The target was the carrier domain of polyketide synthase PksJ from Bacillus subtilis: TSPKNIQDTVFTIWQEVLKTSDIEWDDGFFDVGGDSLLAVTVADRIKHELSCEFSVTDLFEYSTIKNISQYITEQR

The starting antibody Fv, numbered sequentially along each chain, was: VH: QVQLVQSGAEVKKPGASVKVSCKASGYTFIYYFLHWVRQAPGQGLEWMGYINHAKGYTKYAQNFQDRVTMTRDTSISTAYMELSRLRSDDTAVYYCARLDLLTVETFKLYWGQGTTVTVSS VL: DIVMSQSPSSLSASVGDRVTITCKSSQSLFDDYFKVNFLAWYQQKPGKSPKLLIYWASTRASGVPDRFSGSGSGTDFTLTISSLQPEDFATYYCQQLKDGWTFGQGTKLEIK

Structure prediction before any mutation:
Amino acid sequence: TSPKNIQDTVFTIWQEVLKTSDIEWDDGFFDVGGDSLLAVTVADRIKHELSCEFSVTDLFEYSTIKNISQYITEQR
Amino acid sequence: QVQLVQSGAEVKKPGASVKVSCKASGYTFIYYFLHWVRQAPGQGLEWMGYINHAKGYTKYAQNFQDRVTMTRDTSISTAYMELSRLRSDDTAVYYCARLDLLTVETFKLYWGQGTTVTVSS
Amino acid sequence: DIVMSQSPSSLSASVGDRVTITCKSSQSLFDDYFKVNFLAWYQQKPGKSPKLLIYWASTRASGVPDRFSGSGSGTDFTLTISSLQPEDFATYYCQQLKDGWTFGQGTKLEIK
């Protein structure tokens, strides 16, 4: 999966879970309406839809779509 | 096992501020959300907001947004809730509560023992 | 904010009775992804912090007796105590966890 496809997938997951498209690539998840339960949902979806290792801990660590996508790309 | 130990009871005058602490001890997941909830005498539970441990991001209930500040000191595993411009109807027991989720199956919720704050003239 | 309406506000019952407490939310608490409802039930005794009984609407917390059960989905939820014991006289709260936290007003369960 290309880096652009990873970014688009993470962006789509955030849009669907946060129920908004008003999200920039460098916005922190918890700054744009994320909370603990939404974080669990996002982490689980990223893990399964991108077939990668990803957890709630990684969401806290990497925070933004940009950083998360880079982290996932680097696993490959 | 996680324990949340809160600071002692406070007596304050209207117009003052109060700062309640909540110290976590025991084995912990290092990333968590700490919630603050209060309960006035004879009343129900009222959510005030949360702070996340890692980045210190906060979300406050609308009724408290002008007066509450939540902070933490990660080096001593202690969170703080400060409520300013106190009124007599702020008299309540104030609780910290910690929700740890790693997956939907790992629902772990911990409550502090409560801190009584009395606001009287 | 999501509003929680809990009823009744108080209830008198005898040991051995079956009681039900209801809770309604202003918005659906159902999560389409995990197929669970973001609702919890608590028991609180005077001078004590709340004790978790049920989470995800129907899952009993560890150590909670089988006589406690939760049901419902979406906006309507019920806590049932199938055979009251003396230690069950307390105040009960529902709580939504979907958007911040909101608690119901509480139900005080008293011995008849």

All structures and binding effects here are a prediction model's presumably reasonable guesses, not measurements.

## Trial 1: An added hydroxyl

Note on heavy-chain F33Y: predicted binding stayed as poor as that of the parent, the best design so far. The swap added a hydroxyl to a CDR-H1 ring, but neither version had a reliable position on the target.

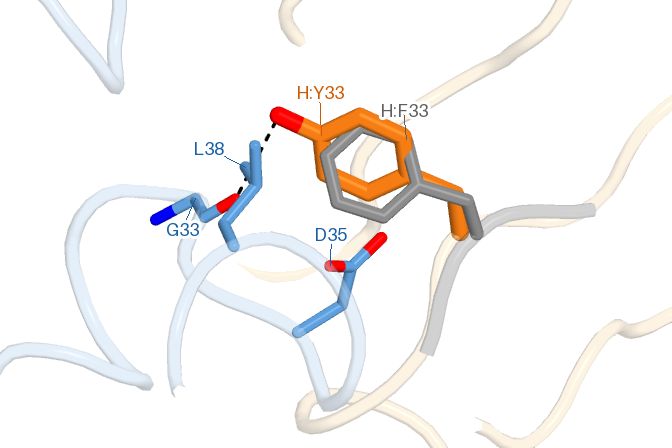
Heavy-chain F33Y near target Gly33, Asp35 and Leu38, with the parent overlaid on the new pose (old side chain gray, new orange, target blue). The close-ups each come from a single predicted structure, whose polar contacts are dashed; the description keeps to bonds found in a majority of the models.

## Trial 2: Valine and glutamine

Heavy-chain A54V and L99Q were expected to leave affinity equally poor. With more bulk in CDR-H2 and a polar amide in CDR-H3, the antibody's placement remained uncertain.

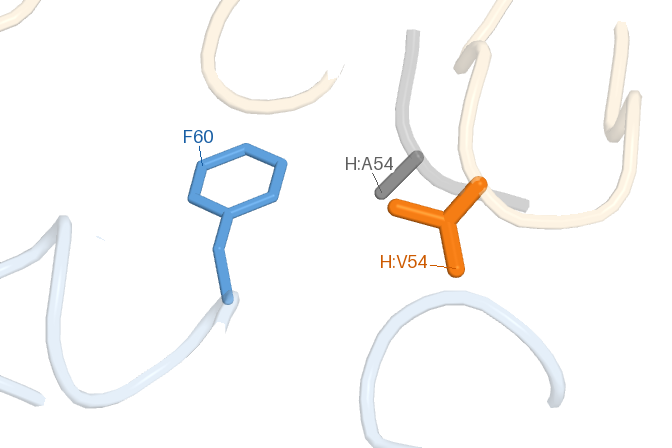
Heavy-chain A54V near target Phe60, parent overlaid.

## Trial 3: Replacing two rings

For heavy-chain F33I with Y50K, predicted affinity was unaltered. Rings in CDR-H1 and CDR-H2 gave way to a branched hydrocarbon and a positive charge, without producing a credible interface.

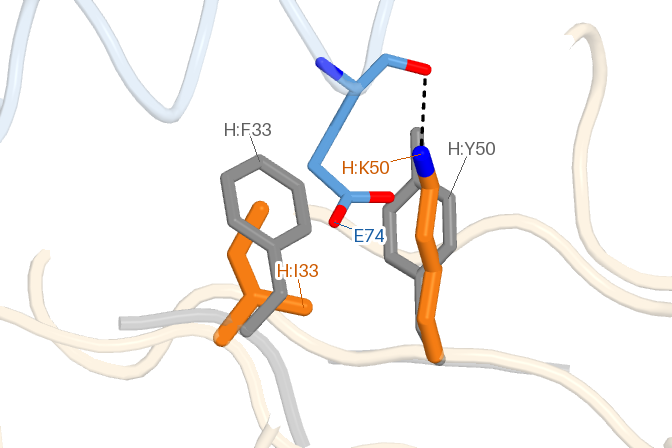
Heavy-chain F33I and Y50K with target Glu74, parent overlaid.

## Trial 4: Smaller polar residues

With heavy-chain Y31T and light-chain Y33Q, modelled binding stayed put. CDR-H1 and CDR-L1 each traded a tyrosine for a smaller polar residue, and the pose remained unresolved.

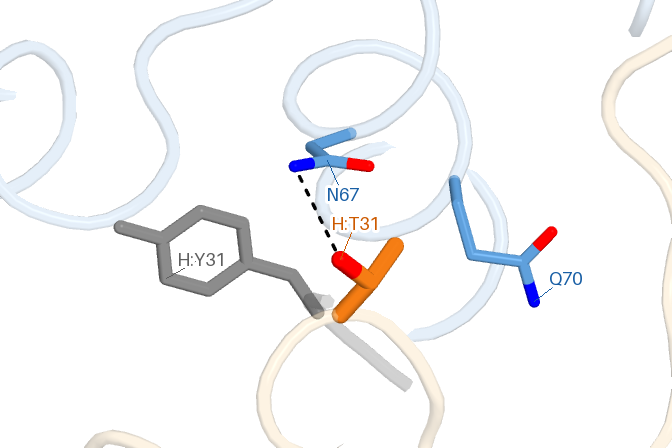
Heavy-chain Y31T near target Asn67 and Gln70, parent overlaid.

## Trial 5: Neighbors in CDR-L3

Light-chain L97F and K98A were expected to leave affinity where it was. Adding a ring and removing a charge made CDR-L3 more hydrophobic, but no dependable contacts emerged.

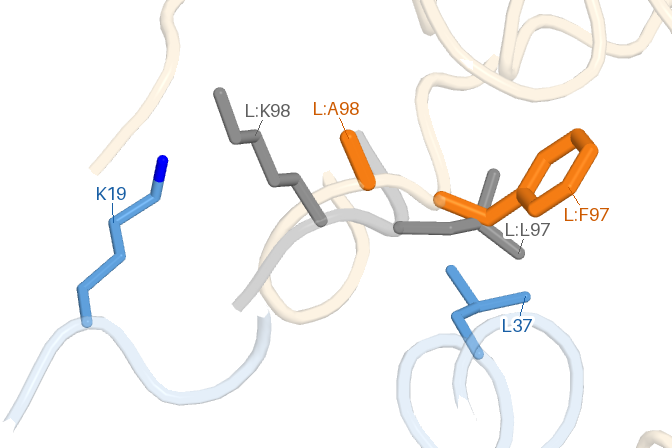
Light-chain L97F and K98A with target Lys19 and Leu37.

## Trial 6: Shifting charge

For heavy-chain T103E with light-chain K98A, predicted affinity remained poor. CDR-H3 gained an acid and CDR-L3 lost a base, yet the more negative surface had no clear docking site.

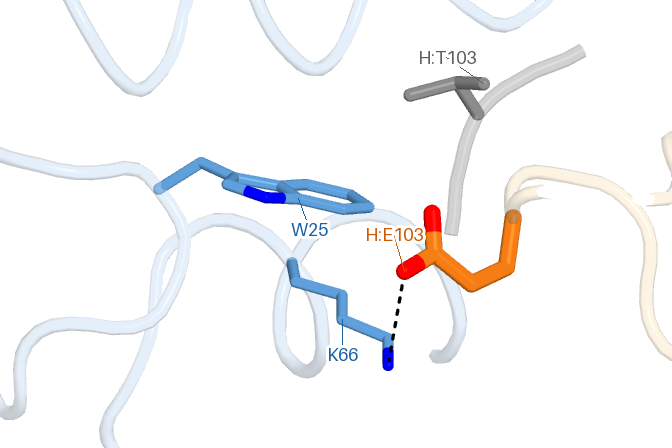
Heavy-chain T103E near target Trp25 and Lys66, parent overlaid.

## Trial 7: Two aspartates

Note on heavy-chain L101D and light-chain Y33D: computed binding did not budge. Short acids replaced larger side chains in CDR-H3 and CDR-L1. With the parent already so poor, the tie said little about either position.

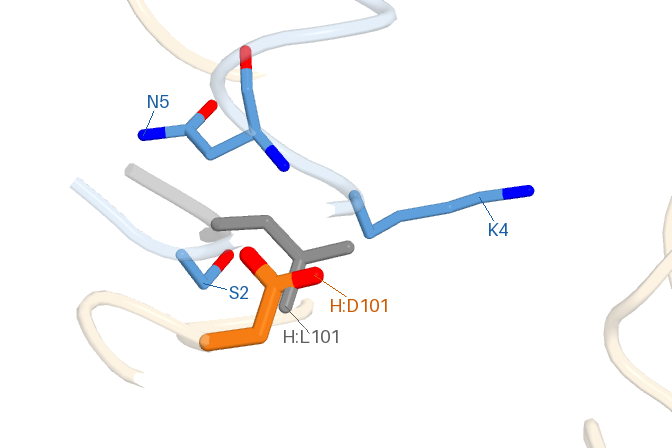
Heavy-chain L101D near target Ser2, Lys4 and Asn5, parent overlaid.

## Trial 8: Serine and glutamine

Heavy-chain L99S and light-chain Y33Q were expected to leave affinity just as low. Both reduced hydrophobic surface, in CDR-H3 and CDR-L1 respectively, and the complex stayed too uncertain to interpret.

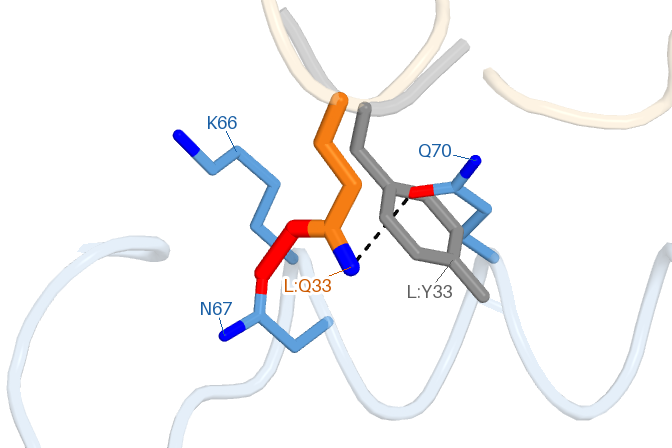
Light-chain Y33Q near target Lys66, Asn67 and Gln70, parent overlaid.

## Trial 9: An arginine in CDR-H2

For heavy-chain Y50R, predicted affinity was unaltered. Like the earlier lysine here, arginine brought a positive charge but no convincing pose, so the starting design remained the parent.

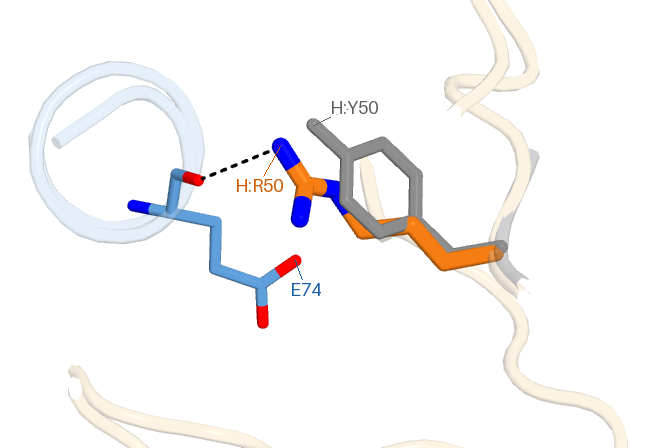
Heavy-chain Y50R near target Glu74, parent overlaid.

## Trial 10: Serine and leucine

With heavy-chain F29S and N52L, predicted binding rose sharply. The antibody now had a defined pose, with Leu52 in CDR-H2 resting against target Phe30 and Phe60. Ser29 in CDR-H1 made no consistent contact with the target.

A hydrophobic leucine plausibly suited those two rings better than a polar asparagine. However, Ser29 could have helped by reshaping its loop, and neither swap was tried alone. Both were carried forward into the new parent.

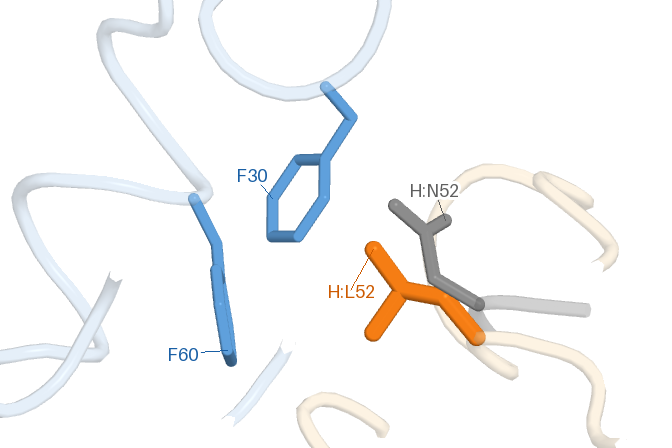
Heavy-chain N52L with target Phe30 and Phe60.

## Trial 11: Trimming a lysine

Light-chain K98A was expected to leave affinity essentially intact. In CDR-L3, lysine and alanine alike only grazed target Asp35 and Leu37, suggesting that the positive charge contributed little. Heavy-chain Tyr57 picked up contact with target Asp31, but the swap was not kept.

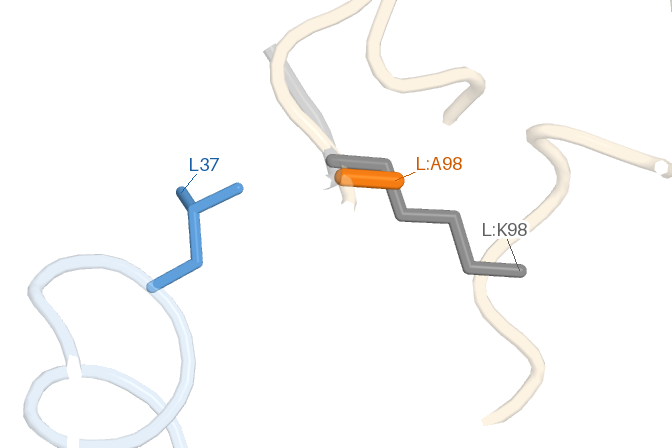
Light-chain K98A beside target Leu37.

## Trial 12: A tyrosine in CDR-L1

For light-chain F38Y, predicted affinity was about the same. Either ring lay against target Leu37, so the hydroxyl appeared to be tolerated. Heavy-chain Tyr50 gained a hydrogen bond to the target's Gly34 backbone and contact with its Asp35, while heavy-chain Tyr57 met target Asp31. These additions brought no clear benefit, and the parent stayed.

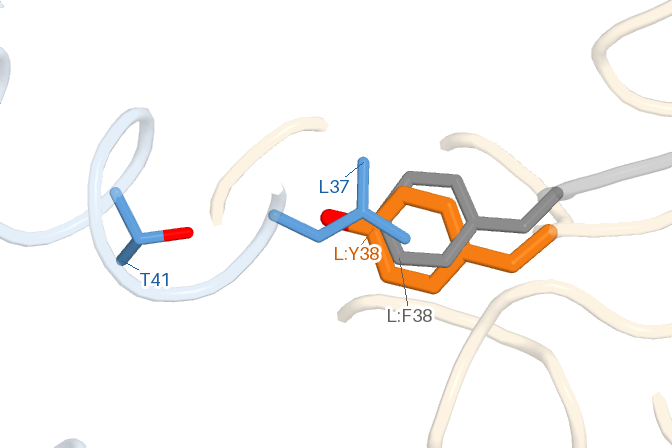
Light-chain F38Y with target Leu37 and Thr41.

## Trial 13: Asparagine and methionine

Note on heavy-chain K55N and L101M: predicted binding went down. In CDR-H2, Lys55 had brushed target Phe60 and Glu61, whereas the shorter asparagine made no lasting contact. In CDR-H3, methionine covered target Leu37 and Val40 as leucine had.

Heavy-chain Tyr31 also lost its hydrogen bond to target Glu61. That loss or methionine's greater flexibility may have mattered, but the swaps' effects could not be separated. Both were dropped.

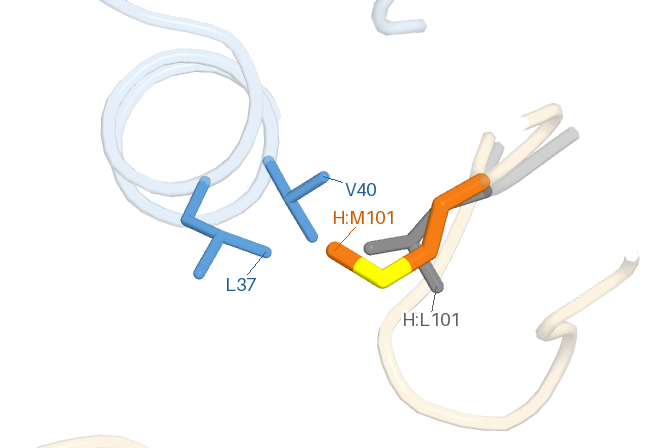
Heavy-chain L101M with target Leu37 and Val40.

## Trial 14: Tyrosine and valine

Heavy-chain K55Y and T103V were expected to leave affinity roughly unchanged. Unlike lysine, Tyr55 settled against target Phe30 and Phe60 and hydrogen-bonded to the latter's backbone. Val103 in CDR-H3, like threonine, only skimmed target Val40.

Heavy-chain Tyr57 gained packing and a hydrogen bond with target Asp31, while heavy-chain Tyr31 lost its packing against target Thr57. Gains and losses may have cancelled, and the parent was retained.

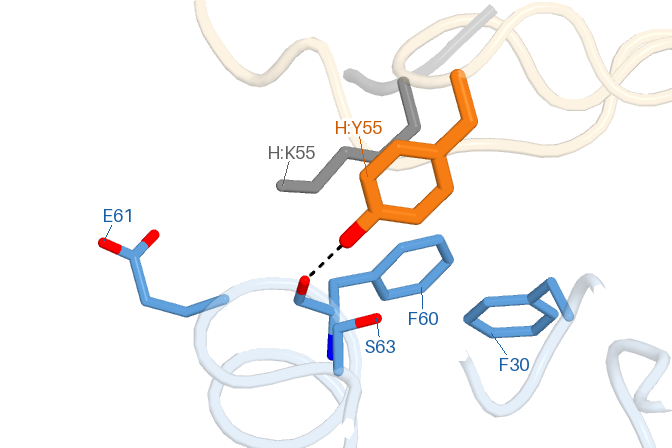
Heavy-chain K55Y with target Phe30, Phe60, Glu61 and Ser63.

## Trial 15: A larger ring

For heavy-chain Y57W, computed affinity was essentially unaltered. The larger CDR-H2 ring kept its contact with target Phe30 and also reached target Ser63. Heavy-chain Tyr31 and Lys55 both gained packing against target Glu61, with Lys55 hydrogen-bonding to its backbone. The site apparently had room for tryptophan without needing it, and the swap was left behind.

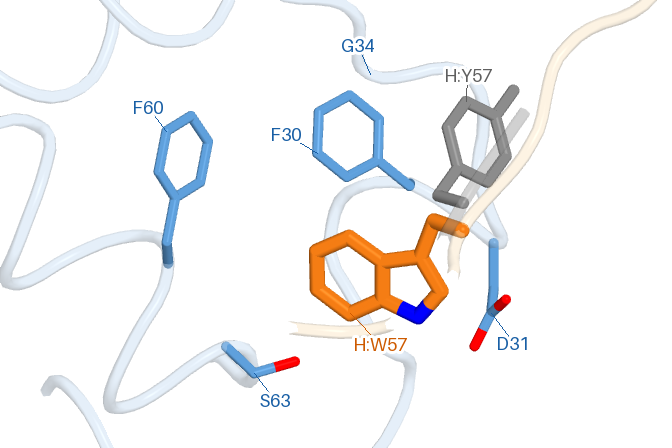
Heavy-chain Y57W with target Phe30, Asp31, Gly34, Phe60 and Ser63.

## Trial 16: A pair in CDR-H1

With heavy-chain Y31L and F33Y, modelled binding fell. Leu31 still met target Thr57 and Phe60, but had no hydroxyl to bond with target Glu61. Tyr33 kept phenylalanine's contacts with target Phe30, Ser36 and Phe60.

Elsewhere, heavy-chain Leu101 left target Leu37 and Val40 for Ser36, plausibly a poorer match for a hydrocarbon. Heavy-chain Lys55 gained packing and a backbone hydrogen bond at target Phe60, apparently too little to compensate. Neither swap was kept.

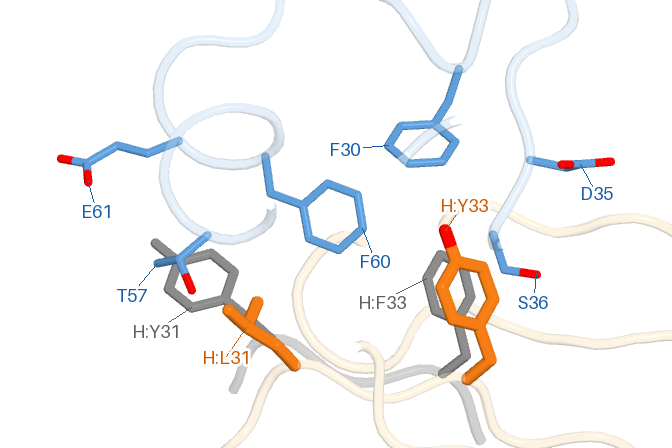
Heavy-chain Y31L and F33Y with target Phe30, Asp35, Ser36, Thr57, Phe60 and Glu61.

## Trial 17: Position 31 alone

Heavy-chain Y31L by itself was expected to lower affinity. Leucine still touched target Phe60, but gave up tyrosine's contact with target Thr57 and its hydrogen bond to Glu61. Heavy-chain Phe33 also slipped off target Phe60.

New hydrogen bonds, from heavy-chain Tyr57 to target Asp31 and from light-chain Tyr33 to the target's Arg45 backbone, did not make up the difference. Tyr31 stayed, its broad ring and polar tip seemingly better suited to this partly polar patch.

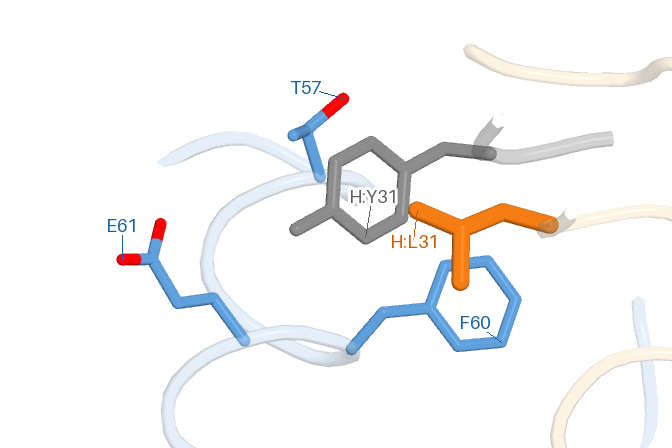
Heavy-chain Y31L with target Thr57, Phe60 and Glu61.

## Trial 18: Two rings in CDR-H2

For heavy-chain L52F with A54Y, predicted affinity was slightly improved. Phe52 lay against target Phe30 and Phe60, as leucine had, while Tyr54 just reached Phe60 where alanine had made no regular contact. Ring-to-ring packing may have given a closer fit, though either swap could have supplied the small gain. Both entered the parent.

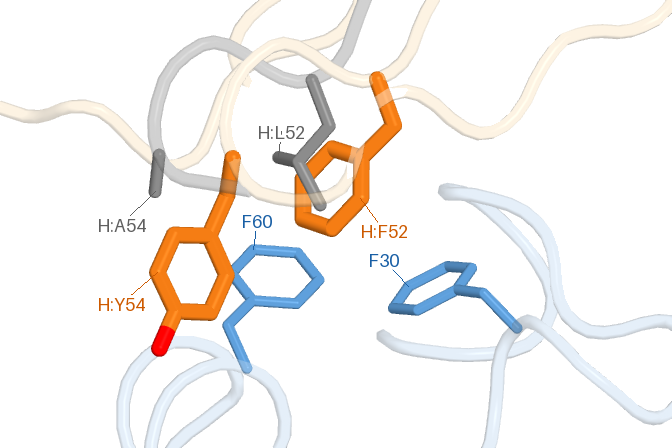
Heavy-chain L52F and A54Y with target Phe30 and Phe60.

## Trial 19: An extra carbon

Note on heavy-chain V104I: predicted binding went up, and the swap was kept. At this CDR-H3 position, both valine and isoleucine made only glancing contact with target Val40, so the contacts did not explain the gain.

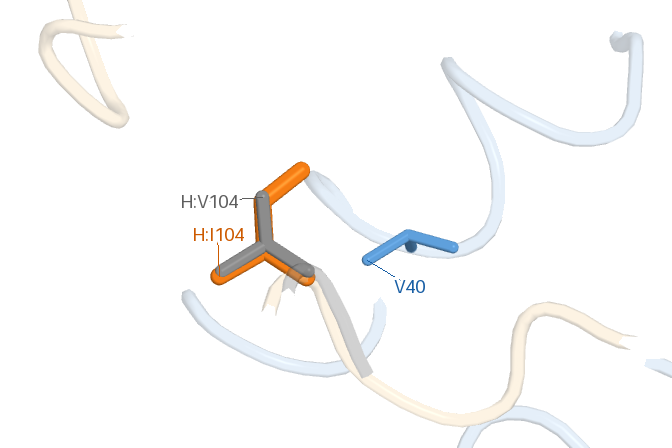
Heavy-chain V104I beside target Val40.

## What this target wants

The best design overall, predicted to bind far better than the start, carried heavy-chain F29S, N52F (by way of leucine), A54Y and V104I: VH: QVQLVQSGAEVKKPGASVKVSCKASGYTSIYYFLHWVRQAPGQGLEWMGYIFHYKGYTKYAQNFQDRVTMTRDTSISTAYMELSRLRSDDTAVYYCARLDLLTIETFKLYWGQGTTVTVSS VL: DIVMSQSPSSLSASVGDRVTITCKSSQSLFDDYFKVNFLAWYQQKPGKSPKLLIYWASTRASGVPDRFSGSGSGTDFTLTISSLQPEDFATYYCQQLKDGWTFGQGTKLEIK

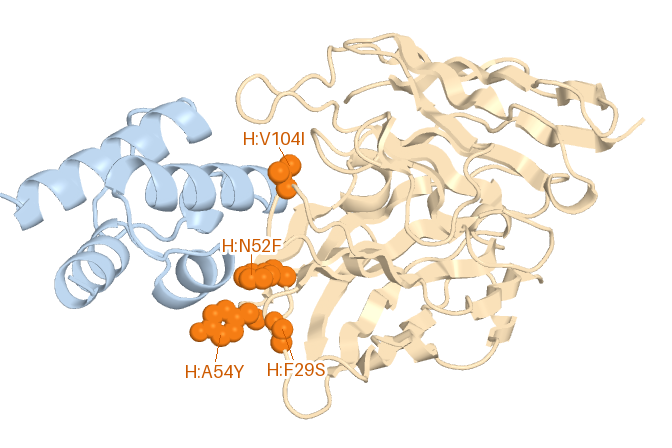
The final complex, with the target pale blue, the antibody pale orange and side chains that differ from the start as orange spheres.

The predictions favored covering two hydrophobic patches on the target's helices. At the first, heavy-chain Phe33, Phe52 and Tyr57 gathered around target Phe30, while heavy-chain Tyr31, Phe33 and Phe52 met target Phe60. Every well-placed design had leucine or phenylalanine at heavy-chain position 52.

At the second, heavy-chain Leu101 spanned target Leu37 and Val40. Light-chain Phe38 and Trp56 joined it on Leu37, and light-chain Phe34 on Val40. Heavy-chain Leu102 added a hydrophobic contact with target Val56.

Near the target's acidic residues, the favored design used tyrosines. Heavy-chain Tyr57 hydrogen-bonded to target Asp31, and light-chain Tyr33 to target Asp44. Heavy-chain Tyr31 rested against target Thr57 and Glu61 without its earlier hydrogen bond, so its ring may have mattered as much as its hydroxyl.

On the heavy chain, then, the predictions favored tyrosine at 31, a large hydrophobic residue at 52 and isoleucine over valine at 104. They argued against leucine at 31 and against pairing K55N with L101M. Added charges never rescued the starting design, and extra contacts alone did not guarantee better predicted binding.